Nanobody variants against Spiroplasma nitrogen regulatory protein P-II

A phenylalanine on a loop stood out among the many charged residues at this site on Spiroplasma nitrogen regulatory protein P-II, a surface that also took in a helix and several strands. All structures and binding outcomes were computed, not measured, with each effect judged from the interface of a predicted complex.

Target: MIVNEKSNLLIVYFETGEEVINQISNIIREYKLIDAKISGYGYLERIEYGVLSQIDPFFLSKHLQEGLITVTDFLGMIENREFNIMVSSVDSNFLRHQGKLISGIVINSFTLILEILTTE

Starting nanobody: QVQLQESGGGLVQPGGSLRLSCAASGFTFSDYLMYWVRQAPEKGLEWVSTIIDNGSKAYYKDSVKGRFTVSRDNAKNTLYLQMNSLKPEDAAQYYCATTDYEYTYKRYRGQGTQVTVSS

Computed backbone of the complex, before any changes:
């Protein structure tokens, strides 16, 4: 991955074969991020995502899609060094894959934008 | 209760080989993607390899492709990294890692094993 710093933004370019969740975890540690907004877009060859199927107990049903995937929404937050990502994506058959991102393998490119939040 | 224990590091000459192991416990190993990451002096944490839960696909940082092979034995809850044609730039502390996803992404990794490459 390549990281470009612009004011209070980190702009991260992932490359083919990188796994997005693992790399965000590495960025948080490397850049000592505490609080930030997360957004992104790009392409995956494999997505695992969770959909809330039960509250008591809390449970995410896991879903897997392999193939060419376009990520249209990628939103999250780093809070106290922990983060969450919700994703919307479409496969090459125009079927939607949406939920909490469990893992995503990049193909071609994926752009991540981290907006670092400062204390008041 | 998640535990990851790396082993198999050591001192080798350039061009040498090492095989790293990672023993896992406290979770259903076969349900999780596993990662190798490394940290060298003067560098941050660097992704090396990813292997999917059933072991059928693996991904590598470009600088290690063709030299390193990641594998897993889900029956033994063990992750492996075969490192061939080792270079001085491969010298680092090597960690196996995984990520839990139920609420936030909680990263688990072991204490690491040292790989040193010197002539």
């Amino acid at each position: 991955m390549i990281v470009n710093e612009k004011s209070n933004l980190l702009i991260v370019y992932f490359e083919t074969g990188e796994e997005v969740i693992n790399q965000i975890s590495n960025i948080i540690r490397e850049y000592k991020l505490i609080d930030a907004k997360i957004s992104g877009y790009g392409y995956l060859e494999r997505i695992e995502y969770g959909v809330l199927s039960q509250i008591d107990p809390f449970f995410l049903s896991k879903h897997l899609q392999e193939g060419l995937i376009t990520v249209t929404d990628f939103l999250g937050m780093i809070e106290n060094r922990e983060f969450n990502i919700m994703v919307s994506s479409v496969d090459s058959n125009f079927l939607r894959h949406q939920g909490k991102l469990i893992s995503g393998i990049v193909i071609n490119s994926f752009t991540l934008i981290l907006e670092i939040l400062t204390t008041e | 209760q998640v535990q990851l224990q790396e082993s198999g590091g050591g001192l080798v000459q350039p061009g040498g080989s090492l095989r790293l192991s990672c023993a896992a416990s406290g979770f259903t190993f076969s349900d999780y993607l596993m990662y190798w990451v490394r940290q060298a002096p003067e560098k941050g944490l660097e992704w090396v390899s990813t292997i999917i839960d059933n072991g059928s696909k693996a991904y590598y940082k470009d600088s290690v492709k063709g030299r390193f092979t990641v594998s897993r034995d889900n029956a033994k809850n063990t992750l492996y990294l075969q490192m061939n044609s080792l270079k001085p730039e491969d010298a680092a502390q090597y960690y196996c890692a995984t990520t839990d996803y139920e609420y936030t992404y909680k990263r688990y990794r072991g204490q690491g094993t040292q790989v040193t490459v010197s002539s």

Numbering ran sequentially along each chain, without an antibody scheme. Each variant was compared with the template, the best design up to that point.

1. The binder was modified through E102G, and its predicted affinity rose. In CDR3, Glu102 had only grazed target Phe58, Leu60 and Lys100, whereas Gly102 made a backbone hydrogen bond to Lys100. Binder Tyr101 lost its own bond to that lysine, and binder Thr104 let go of target Glu82. Glycine's flexibility may have let the loop settle more comfortably. This variant became the template.

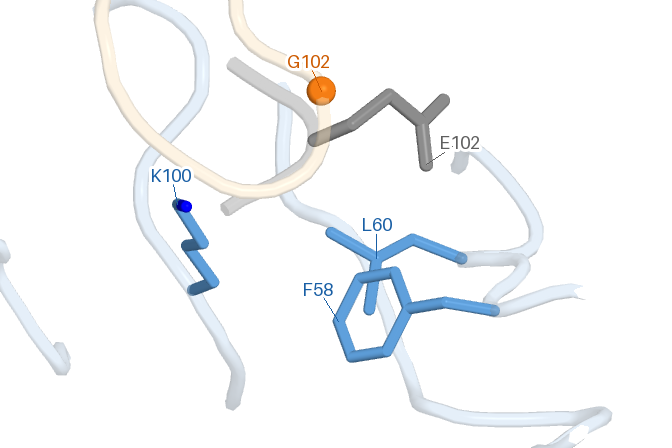
E102G, with the old side chain in gray, the new residue in orange, and target Phe58, Leu60 and Lys100 in blue. Throughout, dashed lines are the polar contacts of just the one model drawn; only those that persist from model to model count as bonds in the text.

2. D100L was worth a look, because it improved modeled binding. Neither side chain at this CDR3 position held a steady contact with the target, although binder Lys106 gained a salt bridge to target Glu82. The benefit was presumably indirect, perhaps through loop shape or the removal of a negative charge. D100L was carried forward.

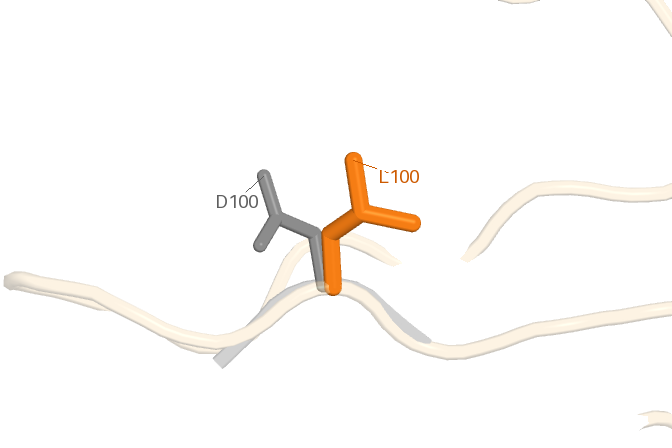
D100L, with no target residue near enough to be drawn.

3. The mutation modeled here was G102K, and it appeared to impair binding. The backbone hydrogen bond to target Lys100 gave way to a glancing contact. Since both glutamate and lysine fared worse than glycine, backbone freedom or lack of room seemed a likelier explanation than charge alone. The template kept Gly102.

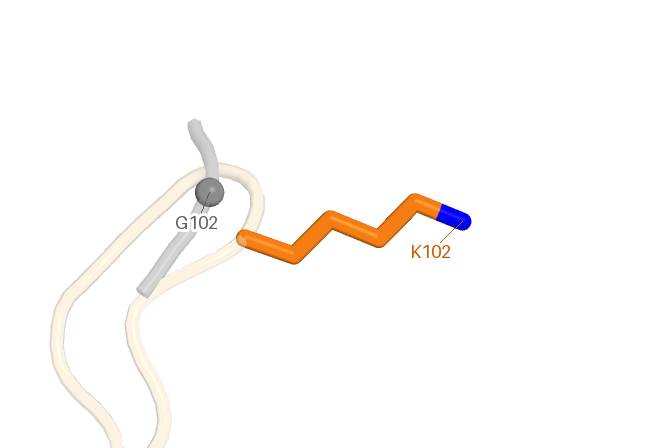
G102K, shown without target residues because none lay close enough.

4. With Y103S in the binder, predicted affinity held steady. Serine gave up the ring's contact with target Phe58 but preserved the CDR3 backbone hydrogen bond to target Lys100. Elsewhere, binder Leu33 reached target Ile105 and binder Thr50 bonded to the backbone of target Gly17, while binder Lys106 lost its salt bridge. The aromatic contact was apparently dispensable or compensated for. The template was unchanged.

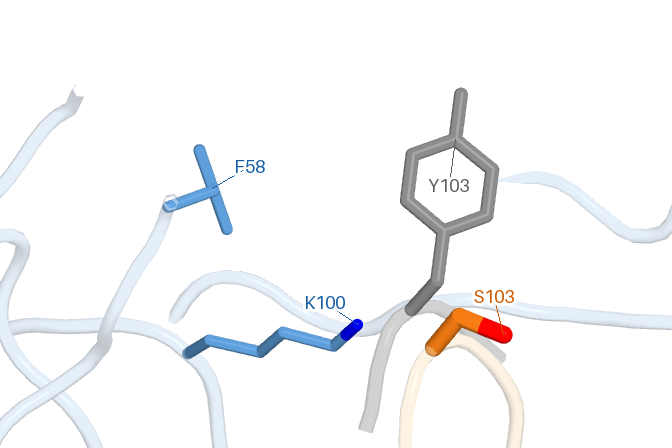
Y103S beside target Phe58 and Lys100.

5. Y59M merited attention, because it greatly impaired predicted binding. In CDR2, Tyr59 had rested against target Gly17, Glu45 and Ile105 and hydrogen-bonded to Glu45. Methionine still met Gly17 and Ile105 but lost Glu45 entirely, suggesting that a flexible hydrophobic chain could not replace a ring bearing a hydrogen-bond donor. Tyr59 stayed.

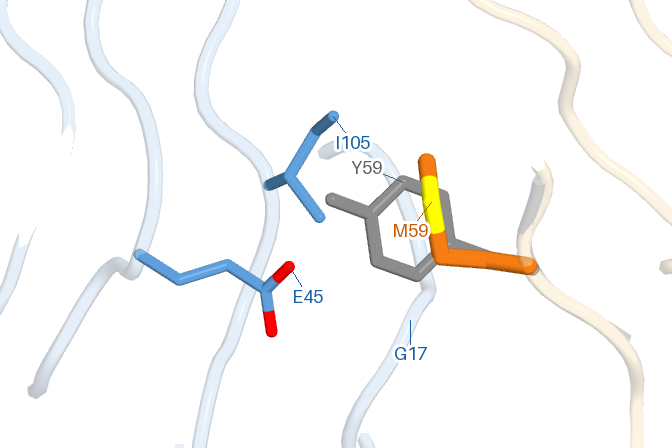
Y59M beside target Gly17, Glu45 and Ile105.

6. Modeled next was Y59W, which appeared to leave binding about the same. Tryptophan reproduced tyrosine's contacts, including the hydrogen bond to target Glu45, and binder Thr50 gained a bond to the backbone of target Gly17. Set against methionine, this suggested that either aromatic donor suited the position. The template retained tyrosine.

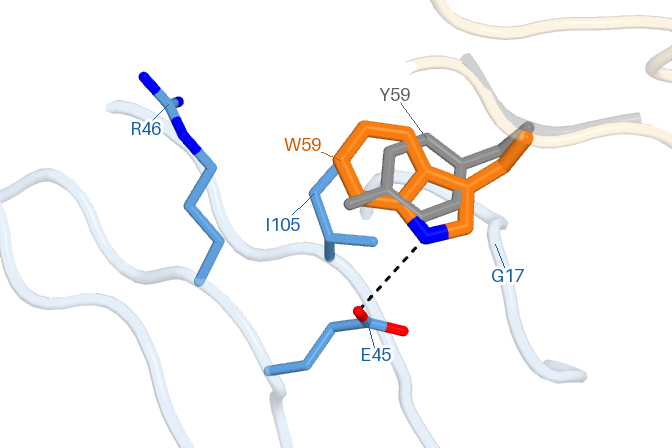
Y59W with target Gly17, Glu45, Arg46 and Ile105.

7. The binder was altered through D53E, and its computed affinity hardly moved. The longer CDR2 side chain kept the salt bridge to target Arg46 and added one to target Lys62, but remained near the like charge of target Glu48. The cost of ordering a more flexible side chain may have offset the new pairing. Asp53 was retained.

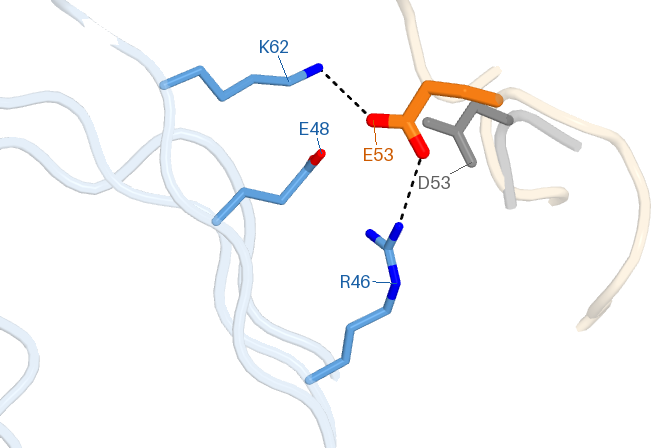
D53E among target Arg46, Glu48 and Lys62.

8. Y101W was of interest, because it left predicted binding essentially where it was. In CDR3, Tyr101 had lain against target Lys62 and Ile102. Tryptophan did likewise and also reached target Leu60, but the extra surface brought no clear advantage, and the mutation was not adopted.

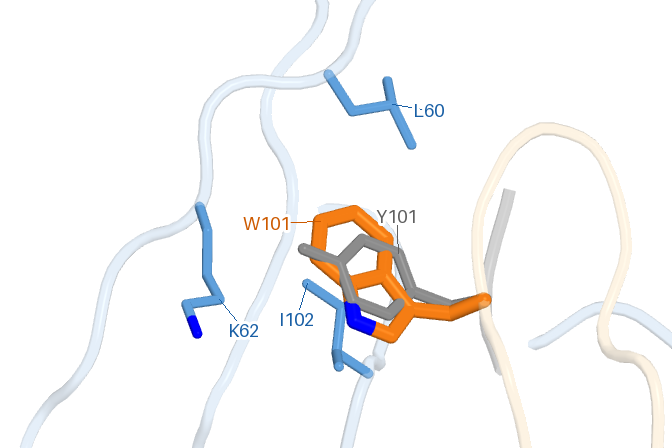
Y101W beside target Leu60, Lys62 and Ile102.

9. The model in this case carried Y101I, which appeared to impair binding severely. Tyrosine had leaned on target Lys62 and Ile102, but the isoleucine variant could not be placed reliably, so its contacts could not explain the loss. Given tryptophan's tolerance, a broad ring plausibly fitted better than a short, branched chain. Tyr101 remained.

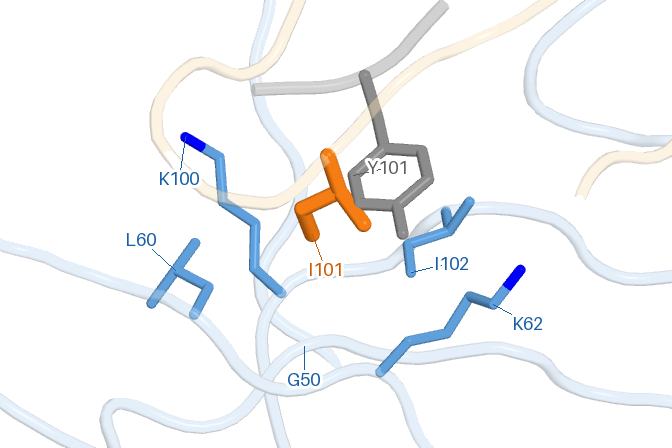
Y101I with target Gly50, Leu60, Lys62, Lys100 and Ile102.

10. When the binder was modified by Y105L, its predicted affinity fell sharply. Tyr105 of CDR3 had nestled among target Ile21, Phe83, Asn84, Lys100 and Leu101, hydrogen-bonding to the backbones of target Ile85 and Leu101. Leucine kept only Ile21 and Phe83, adding a main-chain bond with the latter. New bonds from binder Asp31 to target Lys62 and binder Thr104 to target Glu82 did not compensate. The pocket seemed to need tyrosine's reach and polar tip, and the template kept it.

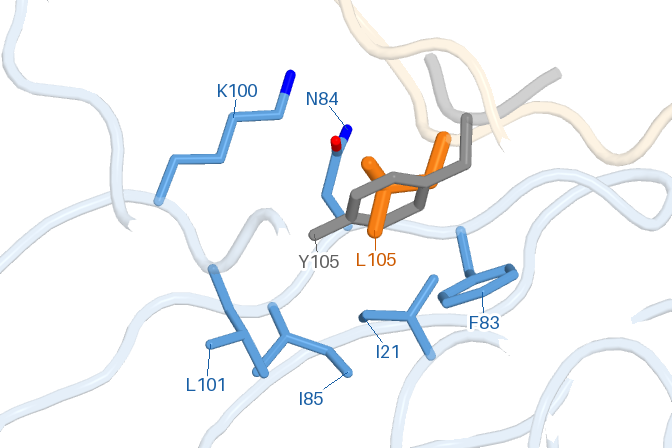
Y105L among target Ile21, Phe83, Asn84, Ile85, Lys100 and Leu101.

11. T50M deserved a look, because it weakened modeled binding. In CDR2, Thr50 had only skimmed target Gly17 and Ile105. Methionine pressed against Ile105, while binder Lys106 lost its salt bridge to target Glu82. That bridge had also vanished in Y103S without a net penalty, so the contacts offered no clear explanation. Thr50 stayed.

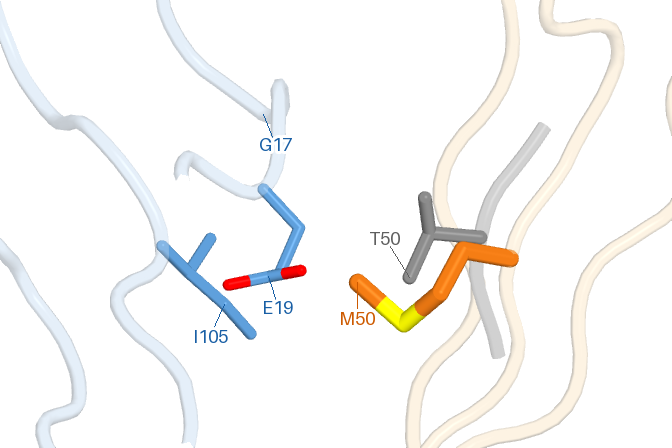
T50M near target Gly17, Glu19 and Ile105.

12. Here R107Y was modeled, and it appeared to enhance binding. Arg107 of CDR3 had hydrogen-bonded to Asn22 and Asn26 on the target helix and touched Ser25. Tyrosine gave up Asn22 but lay across Ser25 and Asn26, still bonding to Asn26. Binder Leu33 and Thr50 engaged target Ile105 and Gly17, respectively, while binder Ile52 eased away from target Arg46. A rigid ring may have seated the binder better against the helix. This variant became the template.

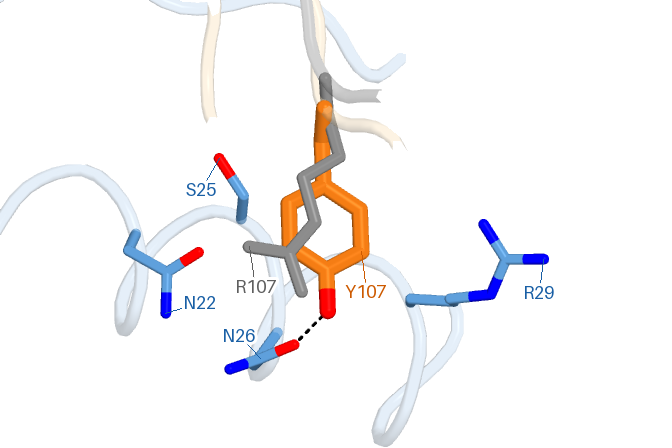
R107Y beside target Asn22, Ser25, Asn26 and Arg29.

13. The binder was changed through I52L, and its expected affinity stayed level. In CDR2, Ile52 had made only marginal contact with target Arg46 and Ile105. Leucine settled against Arg46, but that contact seemed to count for little, and the mutation was not carried forward.

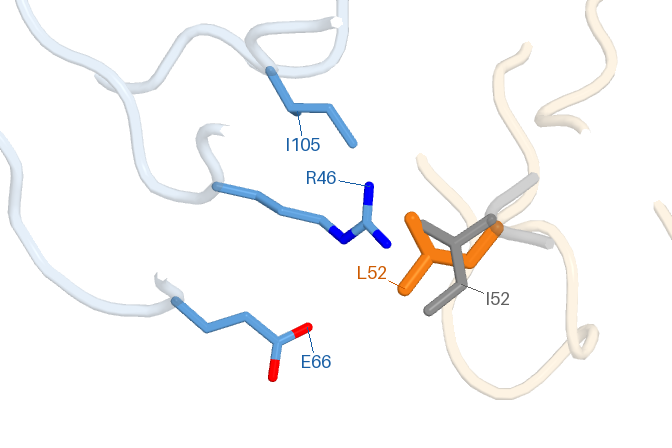
I52L with target Arg46, Glu66 and Ile105.

14. Y35L was worth noting, because it impaired predicted binding. Tyr35 of CDR1 had contacted target Glu19 and Asn22 and hydrogen-bonded to Glu19, whereas leucine reached only Asn22. Binder Leu33 shifted from target Ile105 to Glu19, and binder Ile52 and Thr99 picked up target Arg46 and Asn22, respectively. These adjustments apparently could not replace the ring and its hydroxyl. Tyr35 was kept.

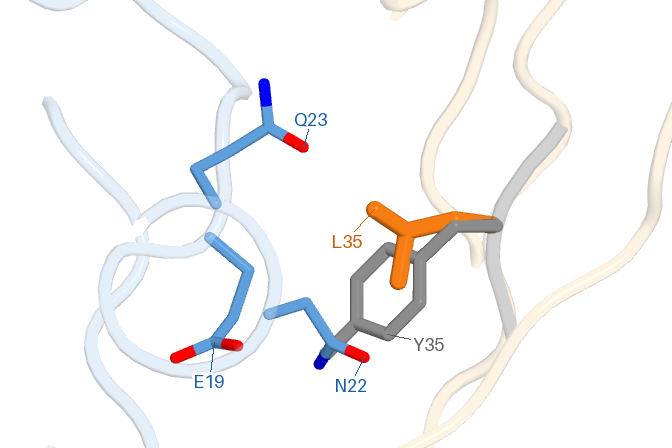
Y35L beside target Glu19, Asn22 and Gln23.

15. What was modeled this time was L33V, and it appeared to weaken binding. Leu33 of CDR1 had rested on target Ile105, while valine merely brushed target Arg46 and Glu48. One carbon shorter, it probably could not span the gap to the hydrophobic partner. The template retained Leu33.

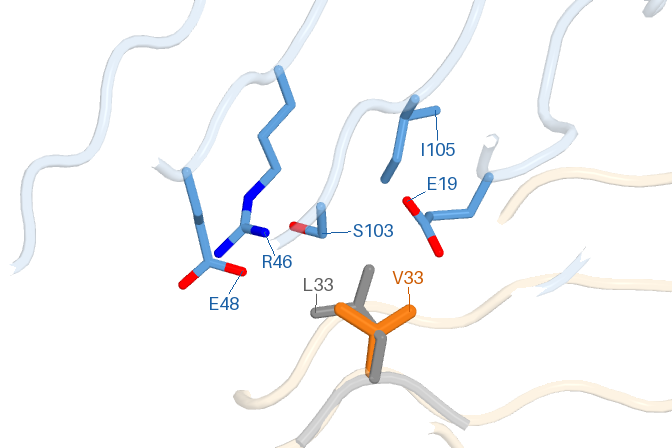
L33V with target Glu19, Arg46, Glu48, Ser103 and Ile105.

16. With the binder modified by Y105H, computed affinity fell. Histidine contacted target Ile21, Phe83 and Ile102 and kept the hydrogen bond to the Leu101 backbone, but lost the bond to Ile85 and the packing against Asn84, Lys100 and Leu101. Binder Tyr103 and Thr104 gained bonds to target Asn84 and Glu82, respectively. A smaller polar ring seemed a partial substitute, consistent with a milder loss than leucine's. Tyr105 stayed.

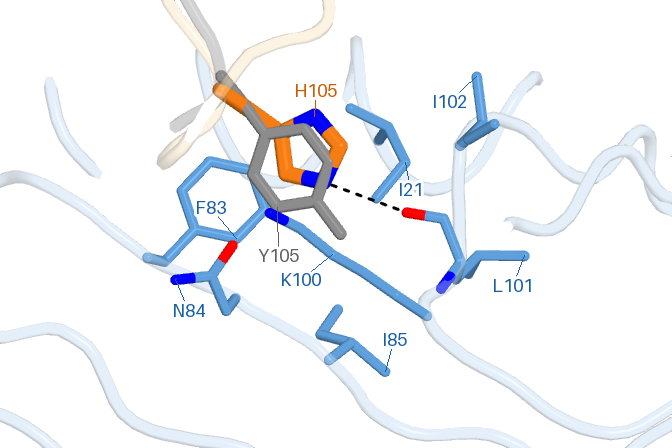
Y105H among target Ile21, Phe83, Asn84, Ile85, Lys100, Leu101 and Ile102.

17. Y105W warranted a look, because it greatly impaired modeled binding. Tryptophan lay against target Ile21, Phe83, Leu101 and Ile102 but made none of tyrosine's hydrogen bonds to the target backbone. Added contacts from binder Trp47 to target Gln23 and binder Thr104 to target Glu82 did not rescue it. Across the substitutions here, outcomes appeared to follow the bonds to target Ile85 and Leu101 more than side-chain size. The template was unchanged.

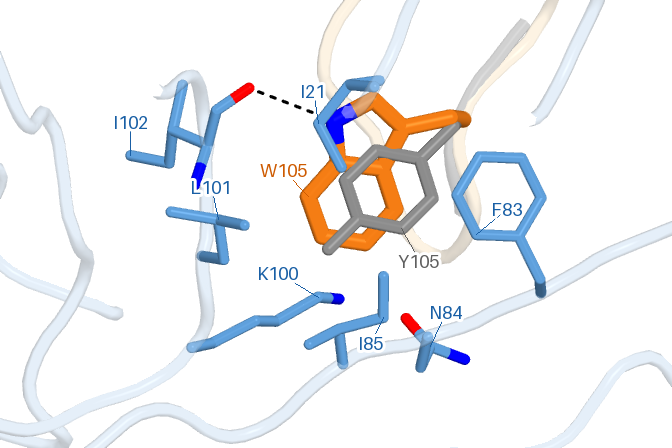
Y105W with target Ile21, Phe83, Asn84, Ile85, Lys100, Leu101 and Ile102.

The best design overall was variant 12, D100L+E102G+R107Y. It was predicted to bind far better than the starting nanobody, and its interface was modeled with confidence.

Final nanobody: QVQLQESGGGLVQPGGSLRLSCAASGFTFSDYLMYWVRQAPEKGLEWVSTIIDNGSKAYYKDSVKGRFTVSRDNAKNTLYLQMNSLKPEDAAQYYCATTLYGYTYKYYRGQGTQVTVSS

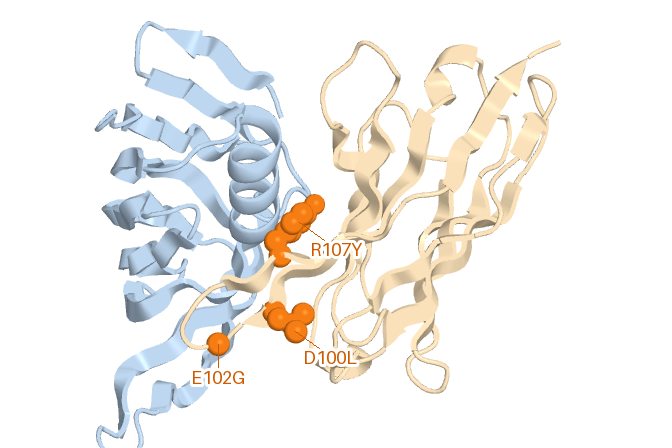
The whole final complex, with the target in pale blue, the binder in pale orange and the side chains that differ from the start as orange spheres.

The predictions favored an interface carried by the binder's aromatic residues. Position 105 was the most exacting, with only tyrosine, of the residues tried, bonding to the backbones of both target Ile85 and Leu101. Positions 59 and 101 accepted tyrosine or tryptophan, the first donating a hydrogen bond to target Glu45 and the second covering target Lys62 and Ile102. Tyrosine was also preferred at 35, facing target Glu19, and at 107, along the target helix.

Around these rings, the models favored glycine at binder position 102, leucine over aspartate at 100, and leucine at 33 to reach target Ile105. Binder positions 52, 53 and 103 tolerated the mutations tried. The changes to avoid, as predicted, were aliphatic replacements at 35, 59, 101 or 105, a different ring at 105, a long charged side chain at 102, methionine at 50 and a shorter branch at 33.